The target is a carbonic anhydrase from Pseudomonadota: MTGQPKPPPALPSRLVEGYRGFRYTRFRRERHHYAQLAQAGQHPRILMIACVDSRVAPEVVFDADAGEMVVVRNVANLVPPYQPDANYHGTSAAIEFAVRSLEVEHVVVLGHASCGGINAFRSNQRDRVDAAHGDFVARWMDLIAPARDHVLRCEGVDPLDDQRAMEHAAIRQSLRNLRTFPWLAEREAAGQLGLHGLWFDVADGTLSALDEAEGRFHPVPAGPLTQD

The starting binder is a nanobody: EVQLVESGGGVVQPGRSLRLSCAASGFTFSFYGMHWVRQAPGKGLEWIGWINYNGGTNYNPSLKSLVTISRDDSTNTLYLQMNSLRAEDTAIYYCARGPPPPRLGSRPYWGKGTLVTVSS

Predicted complex (target, then binder):
Amino acid sequence: MTGQPKPPPALPSRLVEGYRGFRYTRFRRERHHYAQLAQAGQHPRILMIACVDSRVAPEVVFDADAGEMVVVRNVANLVPPYQPDANYHGTSAAIEFAVRSLEVEHVVVLGHASCGGINAFRSNQRDRVDAAHGDFVARWMDLIAPARDHVLRCEGVDPLDDQRAMEHAAIRQSLRNLRTFPWLAEREAAGQLGLHGLWFDVADGTLSALDEAEGRFHPVPAGPLTQD
Amino acid sequence: EVQLVESGGGVVQPGRSLRLSCAASGFTFSFYGMHWVRQAPGKGLEWIGWINYNGGTNYNPSLKSLVTISRDDSTNTLYLQMNSLRAEDTAIYYCARGPPPPRLGSRPYWGKGTLVTVSS
């Protein structure tokens, strides 16, 4: 050993530059809006439950302003069943805060194409191995096992052969699990809360919405992309 | 059917205290936040405060030192405690179920109100 320890890595310059850009453009331009949020608090009408995938941030996809939506993100946009116990339930706590404290009017599960968590789950099933995905991801993905079984049994599609089918089924499973939250289910039954499933494909920028009665996803109309 | 029924109003002398009740039925009371609102004669609605499902409260700043909102989920009852009553506190008092302010007016369920008259 020839020298002193190296200093720890500095804060990435990309973060500092991004913050400065935000501060000197958007924040300055919208100062009054941010001041009102600080003084009056947030009053969002939407909870978004989305994936951690860096390509599909809900604020970007929906061009959202500060204060418009509550966002929780996890691997594969999953909702666990209602299980109020001593364990730490980050997604369930976000749902409770949004529904009971903020009283949002909509809860949206936003899934997406080429989901890494879905792909890892399918690979583990195909290889018939105890997947070496660390301490948390494989257990978390077990939440979609009923969705896999449903796709195979009721749609006649092998989940290992159709990643899109699994991505859609995972959204349906998350919506089903949302309905296990009793104070959420009561609001939905009373017409005070809407549940929605959306699926975004980053490859072409298309958004699809679930028709739960039909069980299928349909494109959300947006018009053509212009070249001009 | 959601029903909210206020009680405890009446004629009271200035400087006294009064506790109003709101009996709730037709929904699972413990799942929702609740409001108190009042309307003095010839005036618009004045928001008093809100209590969340977990007991957290938020009050109109001009009334914060004079009122306390509480709830009893075992009896499905919302309470408003008012202290040091003044003639300007004469109003019809309503309980309401709705989202936290400012969205109270978007989808509220209202009670019928109870009249409080502060008079010697």
């Amino acid at each position: 050993m020839t020298g002193q320890p190296k200093p720890p890595p500095a804060l990435p310059s990309r973060l500092v530059e991004g913050y400065r850009g935000f501060r000197y453009t958007r924040f300055r331009r919208e100062r009054h809006h941010y001041a009102q949020l600080a003084q009056a608090g947030q009053h969002p009408r939407i909870l978004m439950i989305a994936c951690v995938d860096s390509r599909v941030a809900p604020e970007v996809v929906f061009d959202a302003d500060a204060g418009e939506m509550v966002v929780v993100r996890n691997v594969a946009n999953l909702v666990p069943p209602y299980q109020p116990d001593a364990n730490y339930h980050g997604t369930s706590a976000a749902i409770e805060f949004a529904v009971r404290s903020l009283e949002v009017e909509h809860v949206v599960v936003l899934g997406h194409a080429s989901c890494g968590g879905i792909n890892a789950f399918r690979s583990n099933q195909r290889d018939r191995v105890d997947a070496a995905h660390g301490d948390f991801v494989a257990r978390w993905m077990d939440l979609i096992a009923p969705a896999r079984d449903h796709v195979l049994r009721c749609e006649g599609v092998d989940p290992l052969d159709d990643q899109r089918a699994m991505e859609h089924a995972a959204i349906r499973q998350s919506l089903r699990n949302l309905r296990t939250f009793p104070w959420l289910a009561e609001r939905e039954a009373a017409g005070q809360l809407g549940l929605h499933g959306l699926w975004f494909d980053v490859a072409d920028g298309t958004l699809s919405a679930l028709d739960e009665a039909e069980g299928r996803f349909h494109p959300v109309p947006a018009g053509p992309l212009t070249q001009d | 059917e959601v029903q909210l029924v206020e009680s405890g109003g009446g004629v009271v002398q200035p400087g006294r205290s009064l506790r109003l009740s709101c009996a709730a039925s037709g929904f699972t009371f413990s799942f929702y936040g609740m409001h108190w609102v009042r309307q003095a004669p010839g005036k618009g609605l004045e928001w008093i405060g809100w209590i969340n499902y977990n007991g957290g409260t938020n009050y109109n700043p001009s009334l914060k030192s004079l009122v306390t909102i509480s709830r009893d989920d075992s009896t499905n009852t919302l309470y408003l405690q008012m202290n040091s009553l003044r003639a300007e506190d004469t109003a019809i008092y309503y309980c309401a179920r709705g989202p936290p302010p400012p969205r109270l007016g978007s989808r509220p369920y209202w009670g019928k109100g109870t009249l409080v008259t502060v008079s010697s």

The site combines target helix residues E96, R100, S101, L102, P182, W183, E186 and R187 with loop residues including H43, R45, E103 and Q192. Numbering is sequential along each chain, not by antibody convention, and all substitutions are in the binder. Every structure and binding outcome here is computed, and none comes from an experiment.

## Mutant 1: T28P, F31I

In CDR1, T28 hydrogen-bonds to target E186 through backbone and side chain, while F31 rests against target P182, W183 and E186. Built from the starting design, the T28P/F31I mutant is predicted to be a far weaker binder. No reliable pose emerges. Proline lacks threonine's hydrogen-bond donors and isoleucine lacks the aromatic face, so either could contribute.

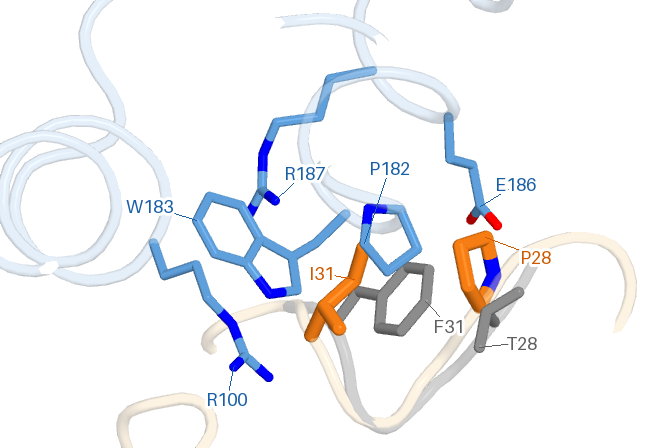
T28P and F31I overlaid on the earlier pose near target W183 and E186, with old side chains gray, new ones orange and target residues blue. Throughout, dashed lines are the polar contacts of just the one model drawn; the text counts only contacts that most of the models share.

## Mutant 2: T28K, N52K, G98H

T28 bonds to target E186, N52 in CDR2 bonds to target S101, and G98 in CDR3 grazes target E103. Predicted binding under T28K, N52K and G98H is severely impaired. The binder's placement is uncertain, perhaps because larger side chains crowd close polar contacts.

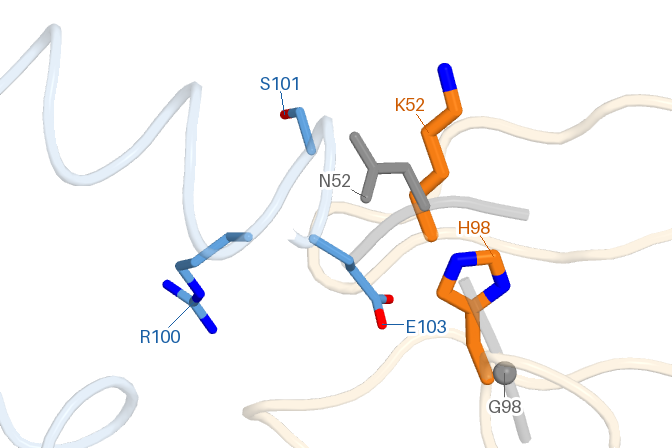
N52K and G98H beside target R100, S101 and E103.

## Mutant 3: T28K, P102Y, R103K

Here T28K accompanies P102Y and R103K in CDR3. P102 lies against target H43, while R103 forms a salt bridge with target E105 and bonds to the target backbone at L102 and E103. The modelled hold is much looser. Without a dependable pose, the three effects cannot be separated.

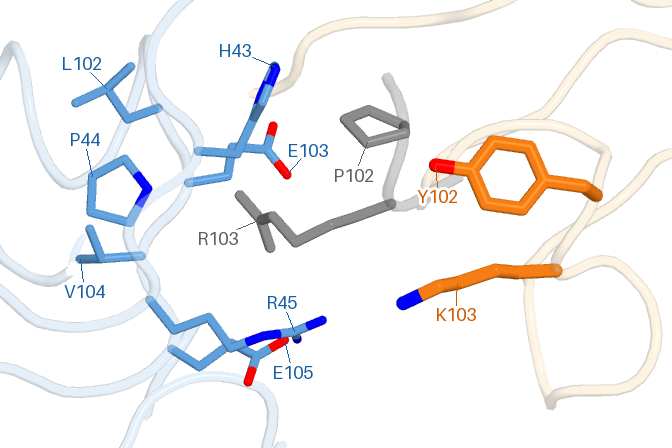
P102Y and R103K overlaid on the earlier pose near target H43, R45 and E105.

## Mutant 4: R107K

R107K replaces a CDR3 arginine that only brushes target G191 and Q192. The modelled complex suggests tighter binding, and this mutant becomes the current lead. K107 settles against target Q192, possibly because lysine fits there more easily than arginine's broad guanidinium group.

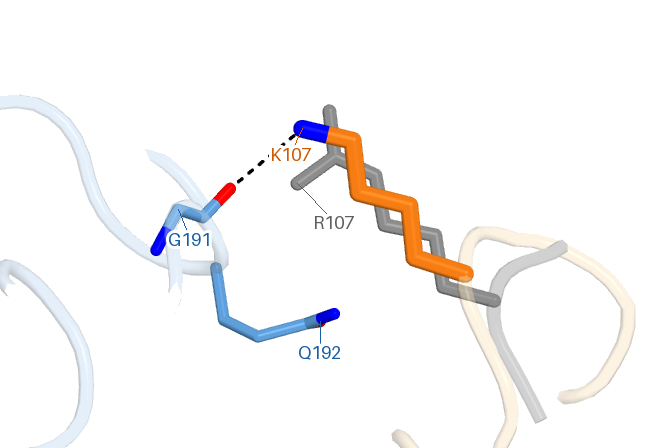
R107K beside target G191 and Q192.

## Mutant 5: R103Y, K107Q

R103Y and K107Q remove positive side chains that contact target E105 and Q192, respectively. Of the current lead and this mutant, the lead is by far the better predicted binder. The mutant has no settled orientation, plausibly in part because tyrosine cannot supply the salt bridge.

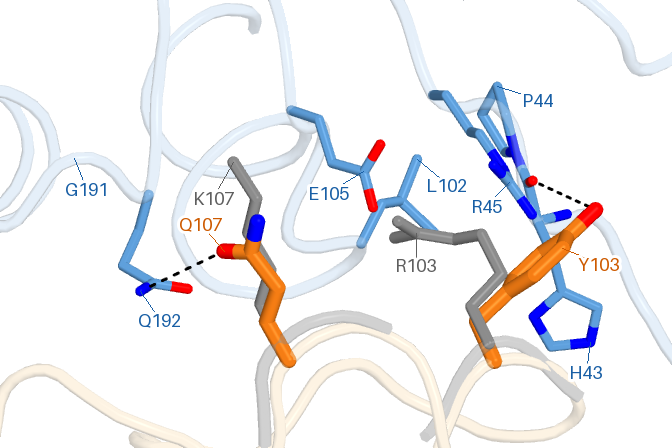
R103Y and K107Q near target R45, E105 and Q192.

## Mutant 6: P102R, K107R

P102R replaces the proline against target H43, and K107R reverts the lysine against target Q192. The mutant is predicted to bind far more weakly than the current lead, and cannot be placed reliably. Since the starting design docks with R107, P102R is the likelier cause.

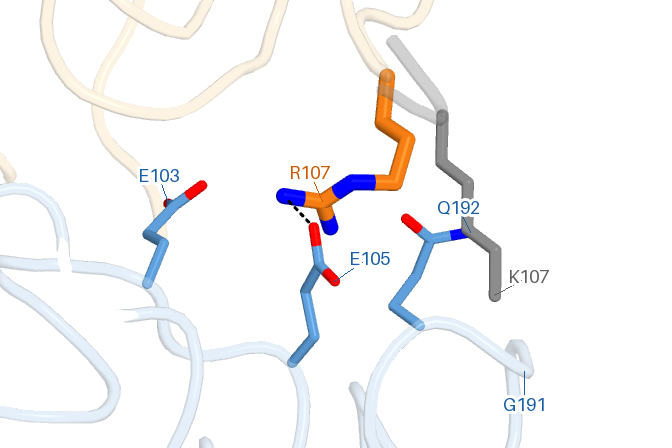
K107R near target G191 and Q192.

## Mutant 7: F31I, P102R

F31 contacts the target patch around W183, and P102 contacts target H43. Under F31I and P102R, computed binding is greatly impaired. No clear arrangement results, perhaps because packing suffers in CDR1 and CDR3 together.

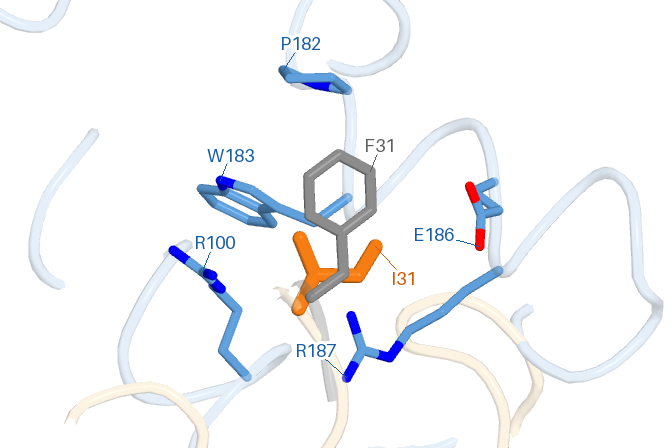
F31I overlaid on the earlier pose near target P182, W183 and E186.

## Mutant 8: P100N, K107F, P108G

P100N, K107F and P108G alter CDR3, where P100 touches target E103, K107 touches target Q192, and P108 has no lasting partner. The predicted hold is tighter, and all three substitutions enter the current lead.

N100 makes a backbone-to-backbone hydrogen bond with target S101, whereas F107 and G108 make no persistent contact. Binder R97 gains a bond to target Q192, P99 meets target L102, and the backbone bond involving F31 moves from target R187 to R100. Binder P102 loses its packing against target H43, and R103 its bond to target L102. The loop seems to reseat, though no single substitution can be credited.

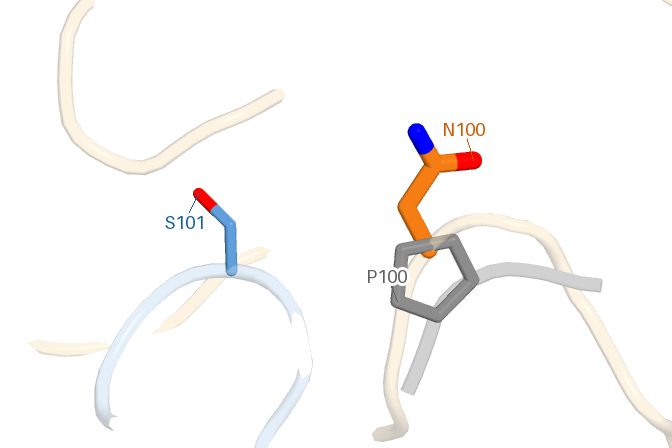
P100N beside target S101, with the old binder overlaid on the new pose.

## Mutant 9: G98P, P99Q, Y109F

G98 skims target E103, P99 lies against target L102 and E103, and Y109 hydrogen-bonds to target Q192. Modelling suggests that G98P, P99Q and Y109F together loosen binding sharply. The pose is unresolved; moving the proline may distort the loop, and phenylalanine lacks tyrosine's hydroxyl.

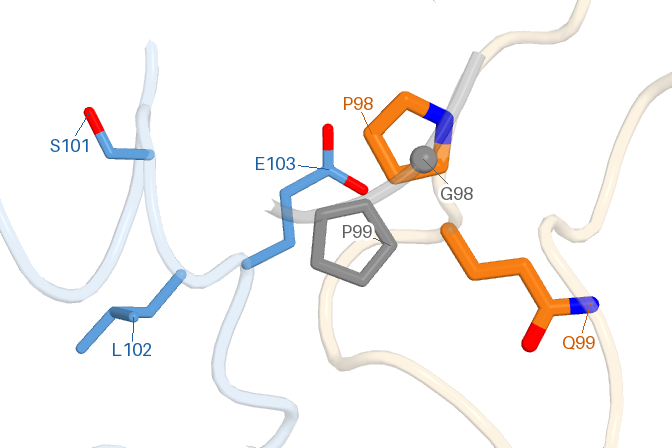
G98P and P99Q overlaid on the earlier pose near target S101, L102 and E103.

## Mutant 10: R97G, G98A

R97G removes the side chain bonded to target Q192, and G98A adds a methyl group near target E103. Of the two designs, the current lead is expected to bind far better. The mutant finds no convincing position, possibly reflecting the missing bond or altered flexibility at the base of CDR3.

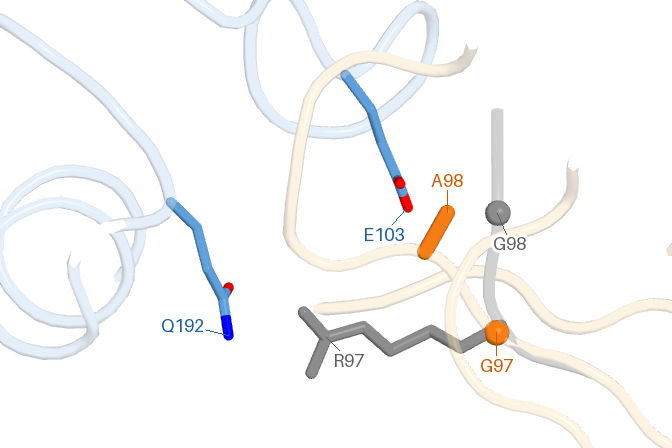
R97G and G98A overlaid on the earlier pose near target E103 and Q192.

## Mutant 11: T28N, P101N

T28N changes a partner of target E186, while P101N replaces a proline that touches target G41 and shares a backbone bond with target H43. This mutant is predicted to be much weaker than the current lead. Its docking is uncertain, and asparagine may reproduce neither threonine's bonding geometry nor proline's rigidity.

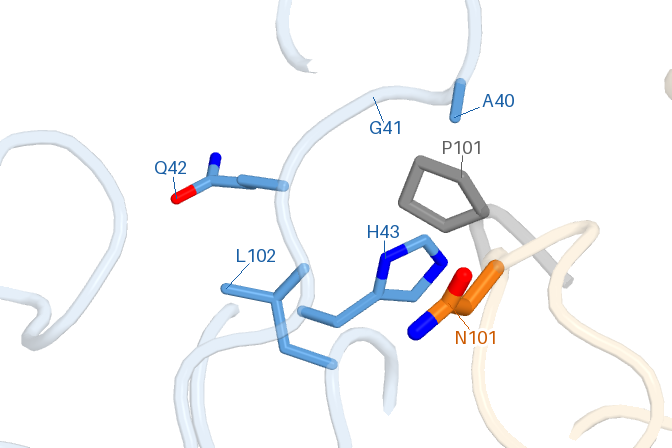
P101N overlaid on the earlier pose near target G41 and H43.

## Mutant 12: P102D

In the current lead, P102 makes a backbone hydrogen bond with target H43. Predicted binding under P102D alone is heavily impaired, and no trustworthy pose remains. Since tyrosine and arginine here also accompany large losses, proline's constraint on the backbone probably matters more than charge.

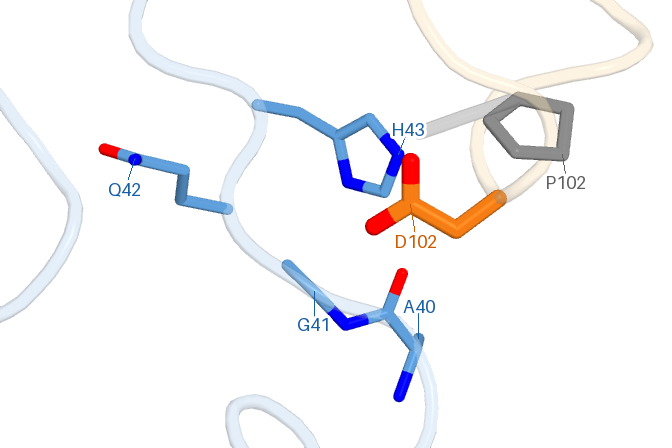
P102D overlaid on the earlier pose near target Q42 and H43.

## Mutant 13: F31Q, G33D, Y53M

The substitutions are F31Q, G33D and Y53M. F31 covers the target's W183 patch, G33 lightly touches target R100, and Y53 leans on target E96 and R100. The computed hold is far looser. The complex is poorly defined, perhaps through loss of aromatic packing or crowding by aspartate.

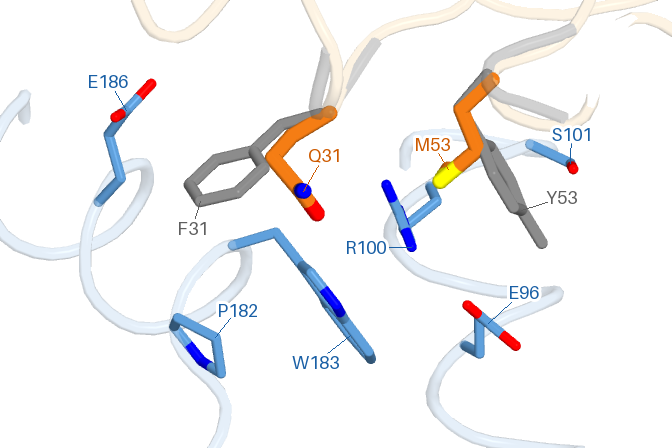
F31Q and Y53M overlaid on the earlier pose near target E96, R100 and W183.

## Mutant 14: G56N, S106R

G56N in CDR2 and S106R in CDR3 replace residues without stable target contacts. The modelled complex indicates tighter binding, and both join the current lead. N56 remains unengaged, but R106 bonds to the target backbone at H43 and lies along target R45. Arginine's reach may outweigh repulsion between these like charges, although its effect is not isolated.

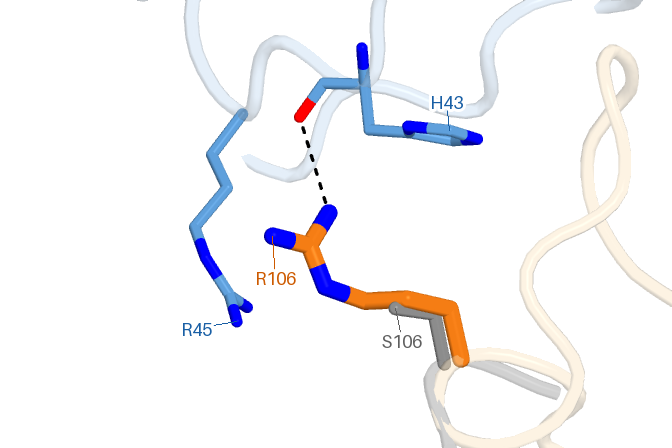
S106R beside target H43 and R45.

## Mutant 15: Y53E, P101S

Y53E removes the ring against target E96 and R100, and P101S the proline beside target G41 and H43. Between this mutant and the current lead, the prediction strongly favors the lead. No credible pose is found; glutamate may repel target E96, and serine may slacken the loop.

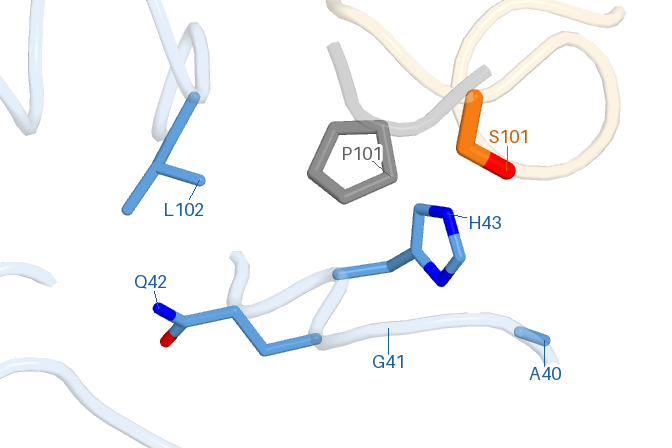
P101S overlaid on the earlier pose near target G41 and H43.

## Mutant 16: T28R

T28R replaces the threonine hydrogen-bonded to target E186. Built from the current lead, it is predicted to be a far weaker binder. R28 merely rests against target E186, and binder Y32 also loses its bond to that residue, although Y53 gains one to target E96. Hydrogen-bond geometry appears to matter more here than complementary charge.

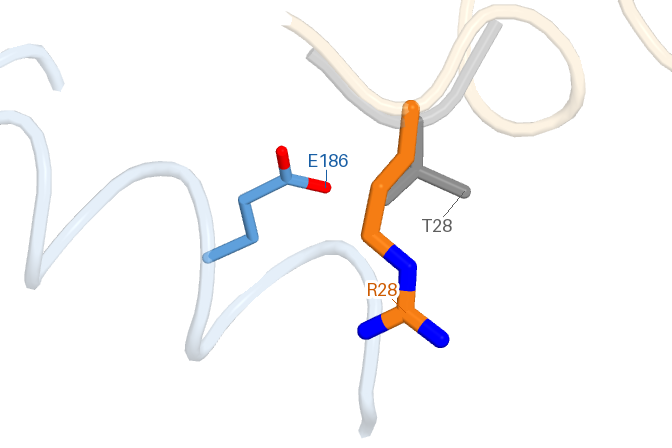
T28R beside target E186.

## The resulting design

Mutant 14 is the best design overall, predicted to bind far better than the start. It carries G56N, P100N, S106R, R107F and P108G: EVQLVESGGGVVQPGRSLRLSCAASGFTFSFYGMHWVRQAPGKGLEWIGWINYNGNTNYNPSLKSLVTISRDDSTNTLYLQMNSLRAEDTAIYYCARGPNPPRLGRFGYWGKGTLVTVSS

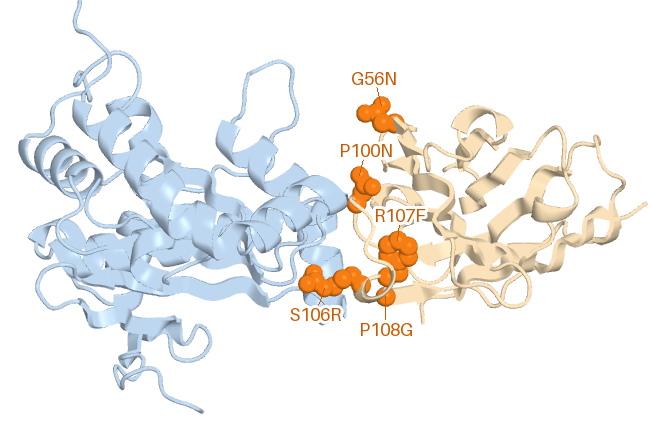
The final complex, with the target pale blue, the binder pale orange and side chains that differ from the start as orange spheres.

In CDR1 and CDR2, the predictions favor T28 and Y32 as hydrogen-bond partners for target E186, and a short polar N52 for target S101. They also favor aromatic rings at binder position 31, against target P182 and W183, and at 53, against target E96 and R100.

In CDR3, they favor a small G98, prolines at 99, 101 and 102, and a backbone bond from N100 to target S101. Binder R97 and Y109 supply hydrogen bonds to target Q192, while the long side chains of R103 and R106 reach target H43. Position 107 need not touch the target.

The clearest substitutions to avoid are T28R and P102D, each of which alone sharply weakens predicted binding. Removing the interface aromatics, enlarging G98 or replacing P99 or P101 also appears unfavorable, although that evidence comes only from combined substitutions.